Client: The site on this PhnB protein from Gracilibacillus mixes greasy side chains with polar groups and exposed backbone. How can a nanobody cover the former without stranding the latter?

The target: MRITPYISFDGKCEEAFLEYQRIFGGKIVTMLKYRDSPMVKEVDPDSHNRIIHASLQINDFILAGADTLHGNYKKPQGVFVILNFPEQLTAKKVFDSLSDGGEVLLPFEETFWSTGYGILVDRFGVPWKINCD

The starting nanobody: QVQLVESGGGLVQAGDSLRLSCAASGRTDGILLAGWFRQAPGKERERVASIHIFLGDTDYADSVKGRFTISRDNAKRTLYLQMNTLKPEDTAVYYCAAFDIGGNLYWGQGTQVTVSS

In silico complex, binder last:
Amino acid sequence: MRITPYISFDGKCEEAFLEYQRIFGGKIVTMLKYRDSPMVKEVDPDSHNRIIHASLQINDFILAGADTLHGNYKKPQGVFVILNFPEQLTAKKVFDSLSDGGEVLLPFEETFWSTGYGILVDRFGVPWKINCD
Amino acid sequence: QVQLVESGGGLVQAGDSLRLSCAASGRTDGILLAGWFRQAPGKERERVASIHIFLGDTDYADSVKGRFTISRDNAKRTLYLQMNTLKPEDTAVYYCAAFDIGGNLYWGQGTQVTVSS
Repeated sequence: MRITPYISFDGKCEEAFLEYQRIFGGKIVTMLKYRDSPMVKEVDPDSHNRIIHASLQINDFILAGADTLHGNYKKPQGVFVILNFPEQLTAKKVFDSLSDGGEVLLPFEETFWSTGYGILVDRFGVPWKINCD
Repeated sequence: QVQLVESGGGLVQAGDSLRLSCAASGRTDGILLAGWFRQAPGKERERVASIHIFLGDTDYADSVKGRFTISRDNAKRTLYLQMNTLKPEDTAVYYCAAFDIGGNLYWGQGTQVTVSS
């Protein structure tokens, strides 16, 4: 059994996954656009660069996502992707990078139960929790 | 290695309804998009409807909007096309199609739909 976060975007999936690769490392395994599929070539031309499916592999984990069509996008709510780090400096760098252009909900700081913890929504609307233990 | 088999075609009168089915078998876990196409005699194959497997987003050709509905039953690995208020212009061979994560496109053999006036 494997759990994979699958995240929706409103036309920003490619930009988001390139940024996540820059921040987390890893390999983009899939990045398929609507223009790459012959069965959907009649899709609205403004949608040709939208992503059918993207995946980023980070060690043994996969992050995946796609762009919605026809105004179906809804900002993620009520869920977070949690990143856990063994080292505080690494966690802080990731927190700062992800929060650039986004919103910090809880600053990354030491707590009584964690050597570093923070909560953010990135500039693509994706909510993250960064934890160091 | 995806096989698609359409069924449910036939001869109907204008104004009738018909439901097409597309049974999928083989390695279906990598399918990203599925849809229905049609080809009338002497015309190019055209997209009728499509669905994004993970997001559930649907898209329809203008000529069928409001009359046709694409749906799926994941447990049966089956794609459906509900065709209501059929017109003679809907007469065509209807094909099921799937596009997978490897960039491969699969087609069924088609089912004939004939709508008499």

Consultant: We can take it step by step, though every structure and outcome here comes from computation, not an assay. Numbering is sequential along each chain, not an antibody scheme. Substitutions are always in the binder, and the partners they contact belong to the target.

Client: How do leucine in place of Gly35 in CDR1 and phenylalanine in place of Leu55 in CDR2 affect binding?

Consultant: Negatively, by prediction. Leu35 reaches target Pro38, and Phe55 adds Ile7 and Ser8 to leucine's partners. But binder Leu33 loses Tyr34 and Val40, and binder Phe37 loses Met39, so the bulk may displace existing packing.

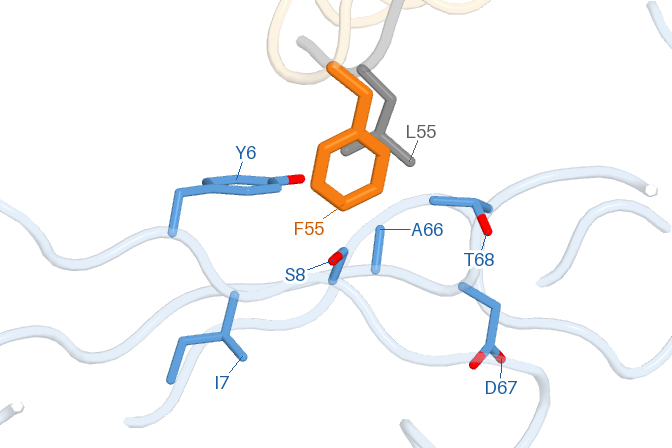
Phenylalanine (orange) in place of Leu55 (gray), near target Tyr6, Ile7, Ser8 and Thr68 (blue). Throughout, dashed lines are the polar contacts of just the one model drawn; the text follows the consensus of the predictions, so the two can differ.

Client: Do valine in place of Leu55 and aspartate in place of Leu105, in CDR3, weaken binding?

Consultant: Yes, it is predicted to be weaker. Val55 keeps Thr68 but loses Tyr6 and Ala66, while Asp105 keeps Pro38 but loses Met39. Both give up nonpolar contact.

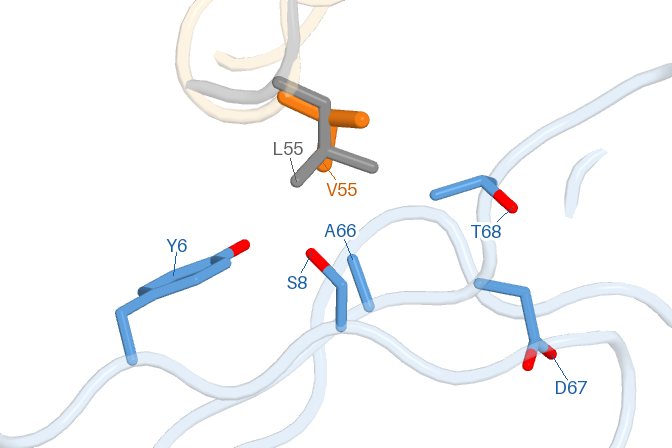
Valine in place of Leu55, near target Tyr6, Ala66 and Thr68.

Client: Should leucine in place of Phe99 and methionine in place of Gly103, both in CDR3, go into affinity maturation?

Consultant: Yes; predicted binding rises greatly, making this the running best. Leu99 trades Ser37 and Ile52 for Pro38, keeping Met39. Where glycine had no steady partner, Met103 lies against target Leu32, Asp36, Ser37 and Ile52. The smaller residue may make room for the longer one.

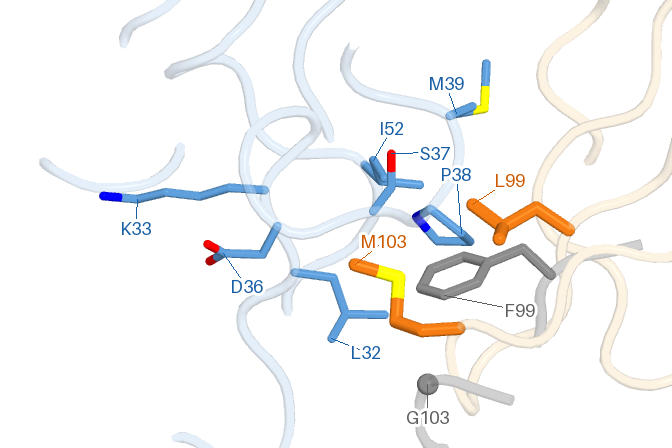
Leucine in place of Phe99 and methionine in place of Gly103, near target Leu32, Ser37, Pro38 and Ile52.

Client: With phenylalanine in place of both Asp57, in CDR2, and Met103, is the running best's binding retained?

Consultant: It falls short in the model. Phe103 adds Pro38, but Phe57 cannot make aspartate's hydrogen bonds to Asn72 and the Leu69 backbone. Binder Asp59 also loses its bond to His70. Extra packing seems a poor exchange.

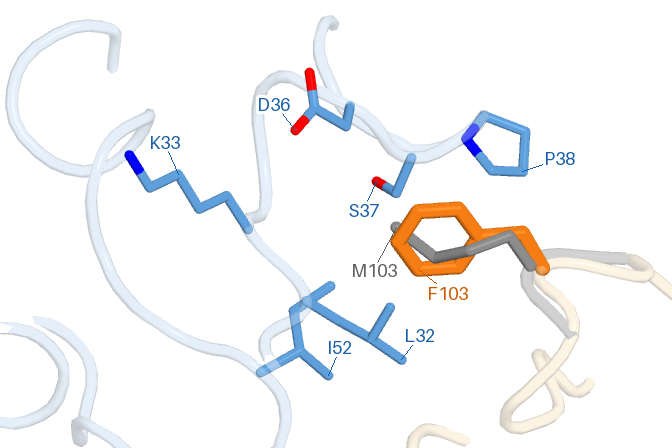
Phenylalanine in place of Met103, near target Leu32, Ser37, Pro38 and Ile52.

Client: What is the impact of glycine in place of Asp59, in CDR2, with arginine in place of Leu105?

Consultant: Negative, the prediction says. Arg105 adds a salt bridge to Glu42 and a hydrogen bond to the Pro38 backbone. Gly59, however, gives up Leu69 packing and the His70 hydrogen bond, which may matter more.

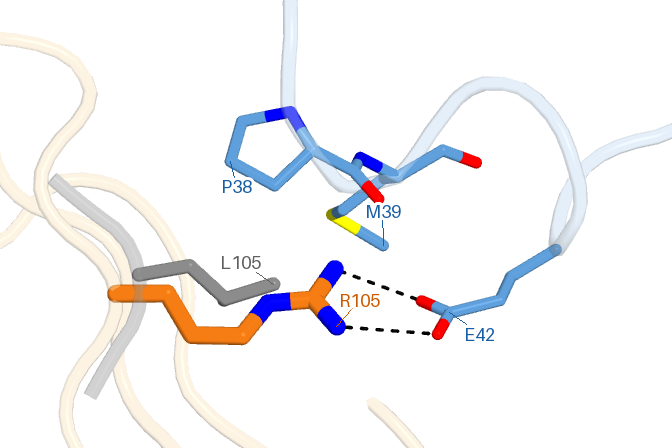
Arginine in place of Leu105, near target Pro38, Met39 and Glu42.

Client: Do glutamine in place of Asp59 and valine in place of Leu105 make a weaker binder?

Consultant: Yes, far weaker as modelled. Gln59 bonds to the Leu69 backbone instead of His70. Val105 keeps leucine's partners, but binder His52 loses Tyr6 and Ala66, and Met103 loses Ile52, suggesting a wider shift.

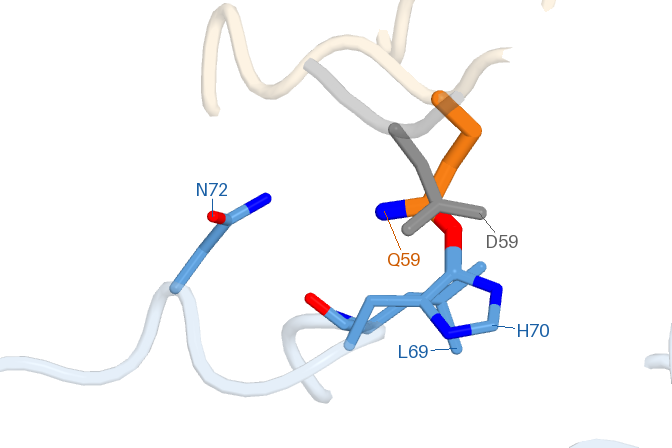
Glutamine in place of Asp59, near target Leu69, His70 and Asn72.

Client: Are serine in place of Leu55 and methionine in place of Leu105 worth including?

Consultant: They are optional; predicted binding is about level, so the running best stays. Ser55 only grazes Ser8, giving up Tyr6, Ala66 and Thr68, while Met105 keeps Pro38 and Met39. Either that packing is dispensable or methionine compensates.

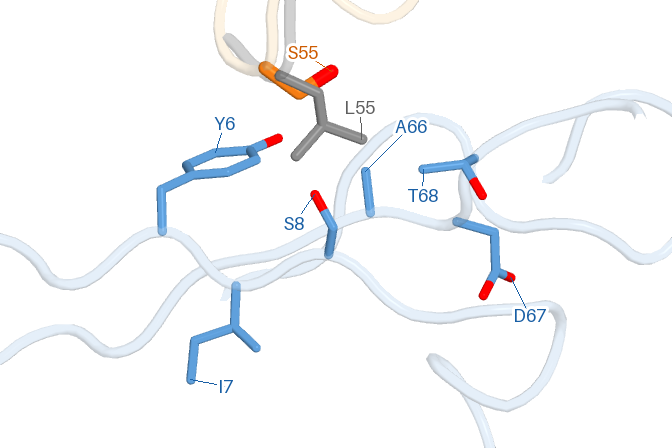
Serine in place of Leu55, near target Tyr6, Ser8, Ala66 and Thr68.

Client: How does aspartate in place of Gly56, in CDR2, with methionine in place of Leu105, compare with the running best?

Consultant: It exceeds it in predicted binding and becomes the running best. Position 56 has no steady partner before or after, and Met105 keeps leucine's. Binder framework Arg47 gains a hydrogen bond to the Glu42 backbone, but the contacts don't show which substitution helps.

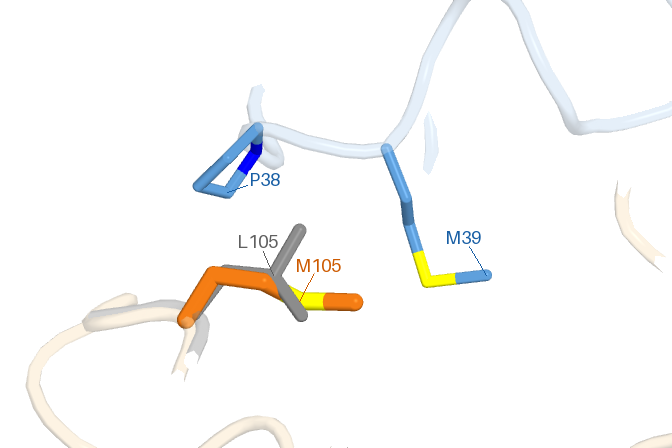
Methionine in place of Leu105, near target Pro38 and Met39.

Client: What effect do histidine in place of Phe54, in CDR2, and arginine in place of Gly102, in CDR3, have?

Consultant: A negligible one, by prediction. The new ring still rests on Tyr6, and Arg102, like glycine, finds no steady partner.

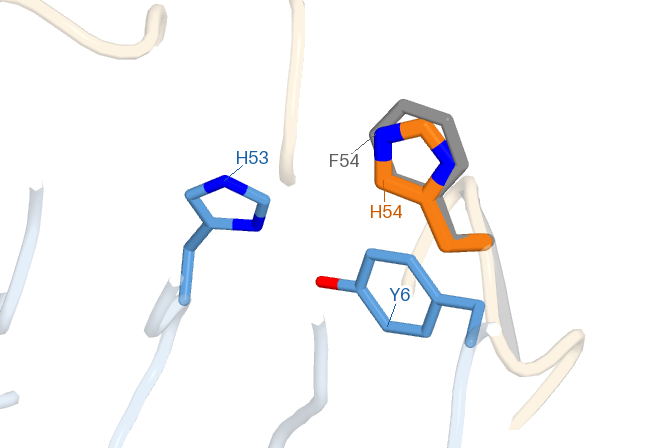
Histidine in place of Phe54, near target Tyr6 and His53.

Client: Does histidine in place of Phe54 weaken binding alongside valine in place of Ile31, in CDR1?

Consultant: No, computed binding is essentially unchanged. Position 31 makes no lasting contact either way, and Tyr6 again seems to accept a more polar ring.

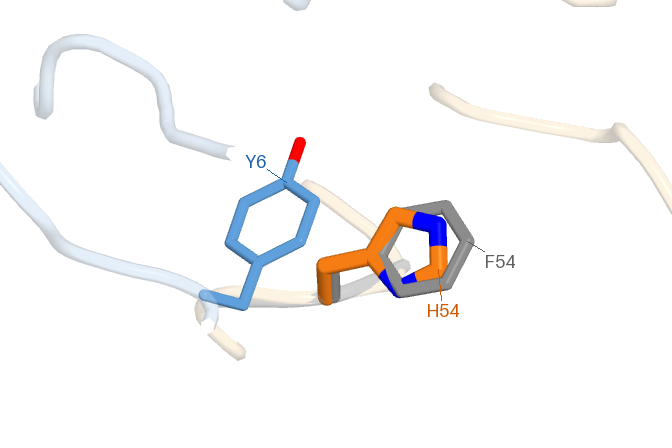
Histidine in place of Phe54, beside target Tyr6.

Client: Should phenylalanine in place of Leu33, in CDR1, and threonine in place of Leu99 go forward?

Consultant: No; they are predicted to undermine binding severely. Phe33 keeps Tyr34 but trades Ile52 for Met39 and Leu69. Thr99 still meets Pro38, with less nonpolar surface. Binder framework Arg45 loses its Glu42 salt bridge and Met103 loses Asp36, suggesting a disturbed fit.

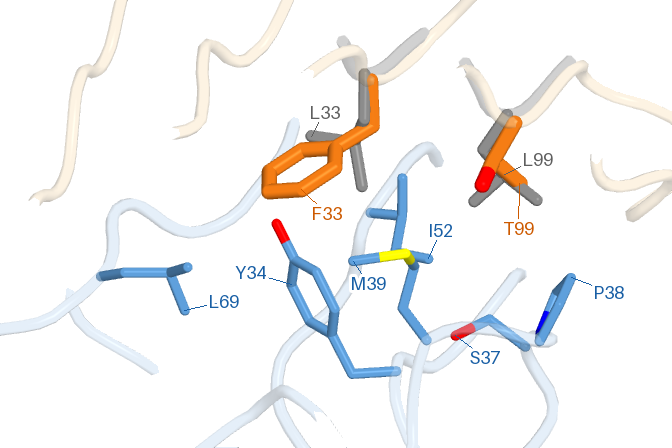
Phenylalanine in place of Leu33 and threonine in place of Leu99, near target Tyr34, Pro38, Met39 and Ile52.

Client: Do phenylalanine in place of His52 and leucine in place of Thr58, both in CDR2, match the running best?

Consultant: They fall far short in the model. Leu58 keeps the backbone hydrogen bond to Asn72. Phe52 packs against target Ile52 but cannot bond to its backbone as histidine does, and it loses Tyr6. That polar anchor probably matters.

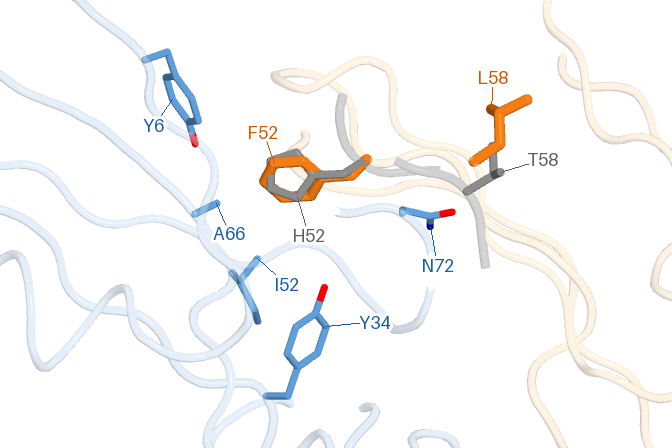
Phenylalanine in place of His52 and leucine in place of Thr58, near target Tyr6, Ile52, Ala66 and Asn72.

Client: What is the impact of proline in place of Leu32, in CDR1, with phenylalanine in place of Leu99?

Consultant: Strongly negative, as predicted. Pro32 keeps Ile52 and His53, though it may constrain the loop. Phe99 spreads beyond Pro38 onto Ser37 and Ile52, while binder Met103 loses Asp36 and Ser37, as if crowded out.

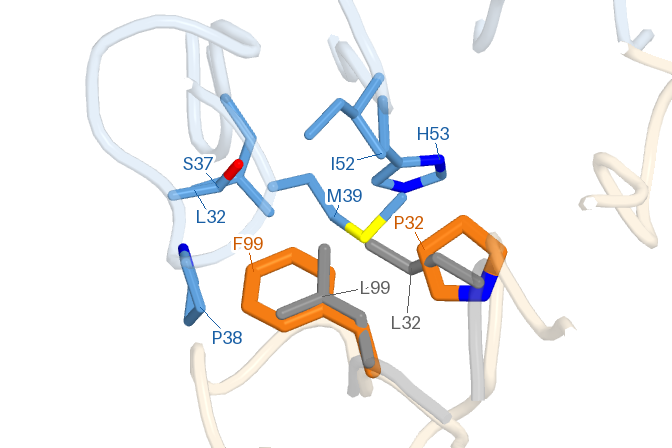
Phenylalanine in place of Leu99 and proline in place of Leu32, near target Ser37, Pro38, Ile52 and His53.

Client: Do leucine in place of Phe54 and glutamine in place of Ile101, in CDR3, weaken binding?

Consultant: No, modelled binding holds. Leu54 keeps Tyr6, so a ring seems unnecessary. Gln101 merely brushes target Leu32 and His53, suggesting that isoleucine's packing on His53 contributes little.

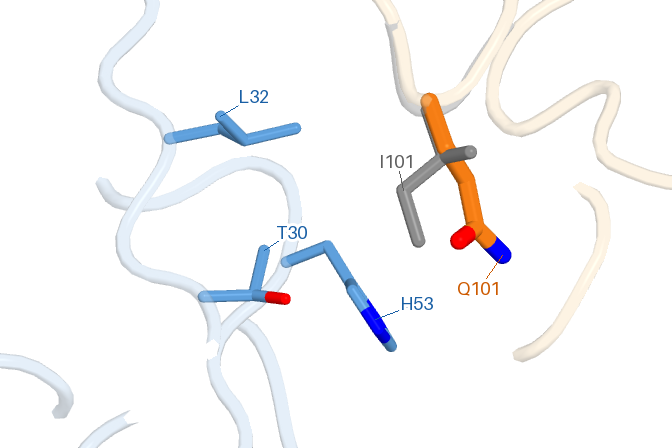
Glutamine in place of Ile101, near target Thr30, Leu32 and His53.

Client: Should isoleucine in place of Phe54 and phenylalanine in place of Leu99 be included?

Consultant: No; expected binding drops sharply. Ile54 keeps Tyr6, but Phe99 again takes Ser37 from Met103, and Arg45 loses Glu42. Since position 54 tolerates other changes, Phe99 is the likelier cause.

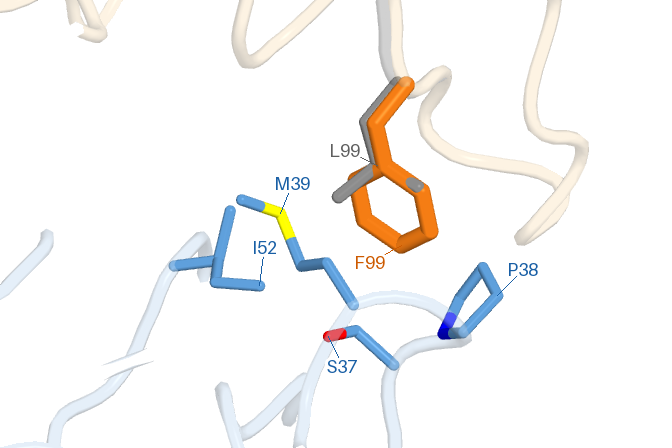
Phenylalanine in place of Leu99, near target Ser37, Pro38, Met39 and Ile52.

Client: Where do arginine in place of His52 and isoleucine in place of Leu99 stand against the running best?

Consultant: Far short of it in predicted binding. Arg52 bonds to Tyr34 and the backbones of Ile51 and Asp67, abandoning Tyr6, Ala66 and the Ile52 backbone. Ile99 adds Met39, but binder Leu33 loses Tyr34 and Ile52. The long arginine may disrupt the neighbouring packing.

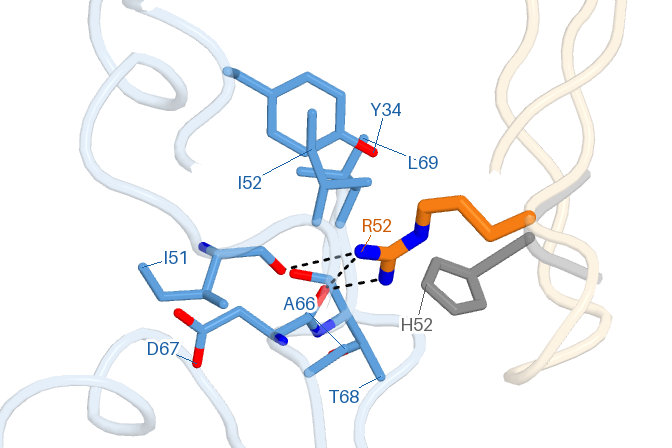
Arginine in place of His52, near target Tyr34, Ile51, Ile52 and Asp67.

Client: Which design is best overall?

Consultant: The one carrying Asp56, Leu99, Met103 and Met105, predicted to bind far better than the start, with a confidently modelled interface.

Its sequence: QVQLVESGGGLVQAGDSLRLSCAASGRTDGILLAGWFRQAPGKERERVASIHIFLDDTDYADSVKGRFTISRDNAKRTLYLQMNTLKPEDTAVYYCAALDIGMNMYWGQGTQVTVSS

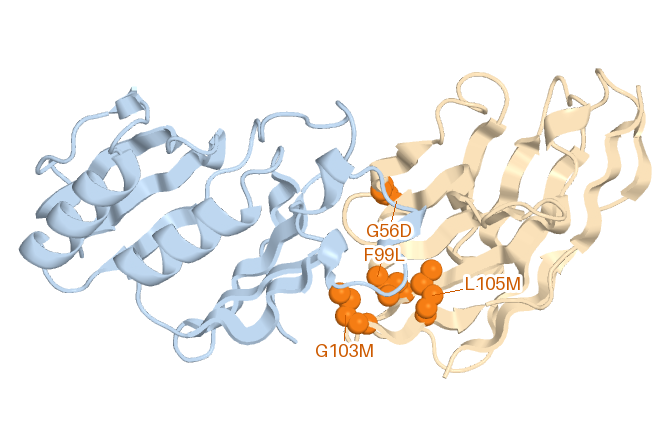
The final complex, target pale blue and binder pale orange, with side chains that differ from the start as orange spheres.

Client: So what does this target want?

Consultant: The predictions favor flexible nonpolar side chains in CDR3: Leu99 on target Pro38, Met103 across target Leu32, Asp36, Ser37 and Ile52, and Met105 on Pro38 and Met39. In CDR1, binder Leu32 and Leu33 cover target Ile52, His53 and Tyr34.

They also favor compact polar residues in CDR2: His52 bonding to the target's Ile52 backbone, Asp57 to Asn72 and the Leu69 backbone, and Asp59 to His70. Framework Arg45 and Arg47 engage Glu42. Binder positions 31, 54, 101 and 102 appear tolerant.

Because substitutions come in pairs, individual credit is inferred. Still, the predictions argue against a ring or a beta-branched residue at binder position 99, against replacing His52, and against trading the aspartates' hydrogen bonds for new contacts.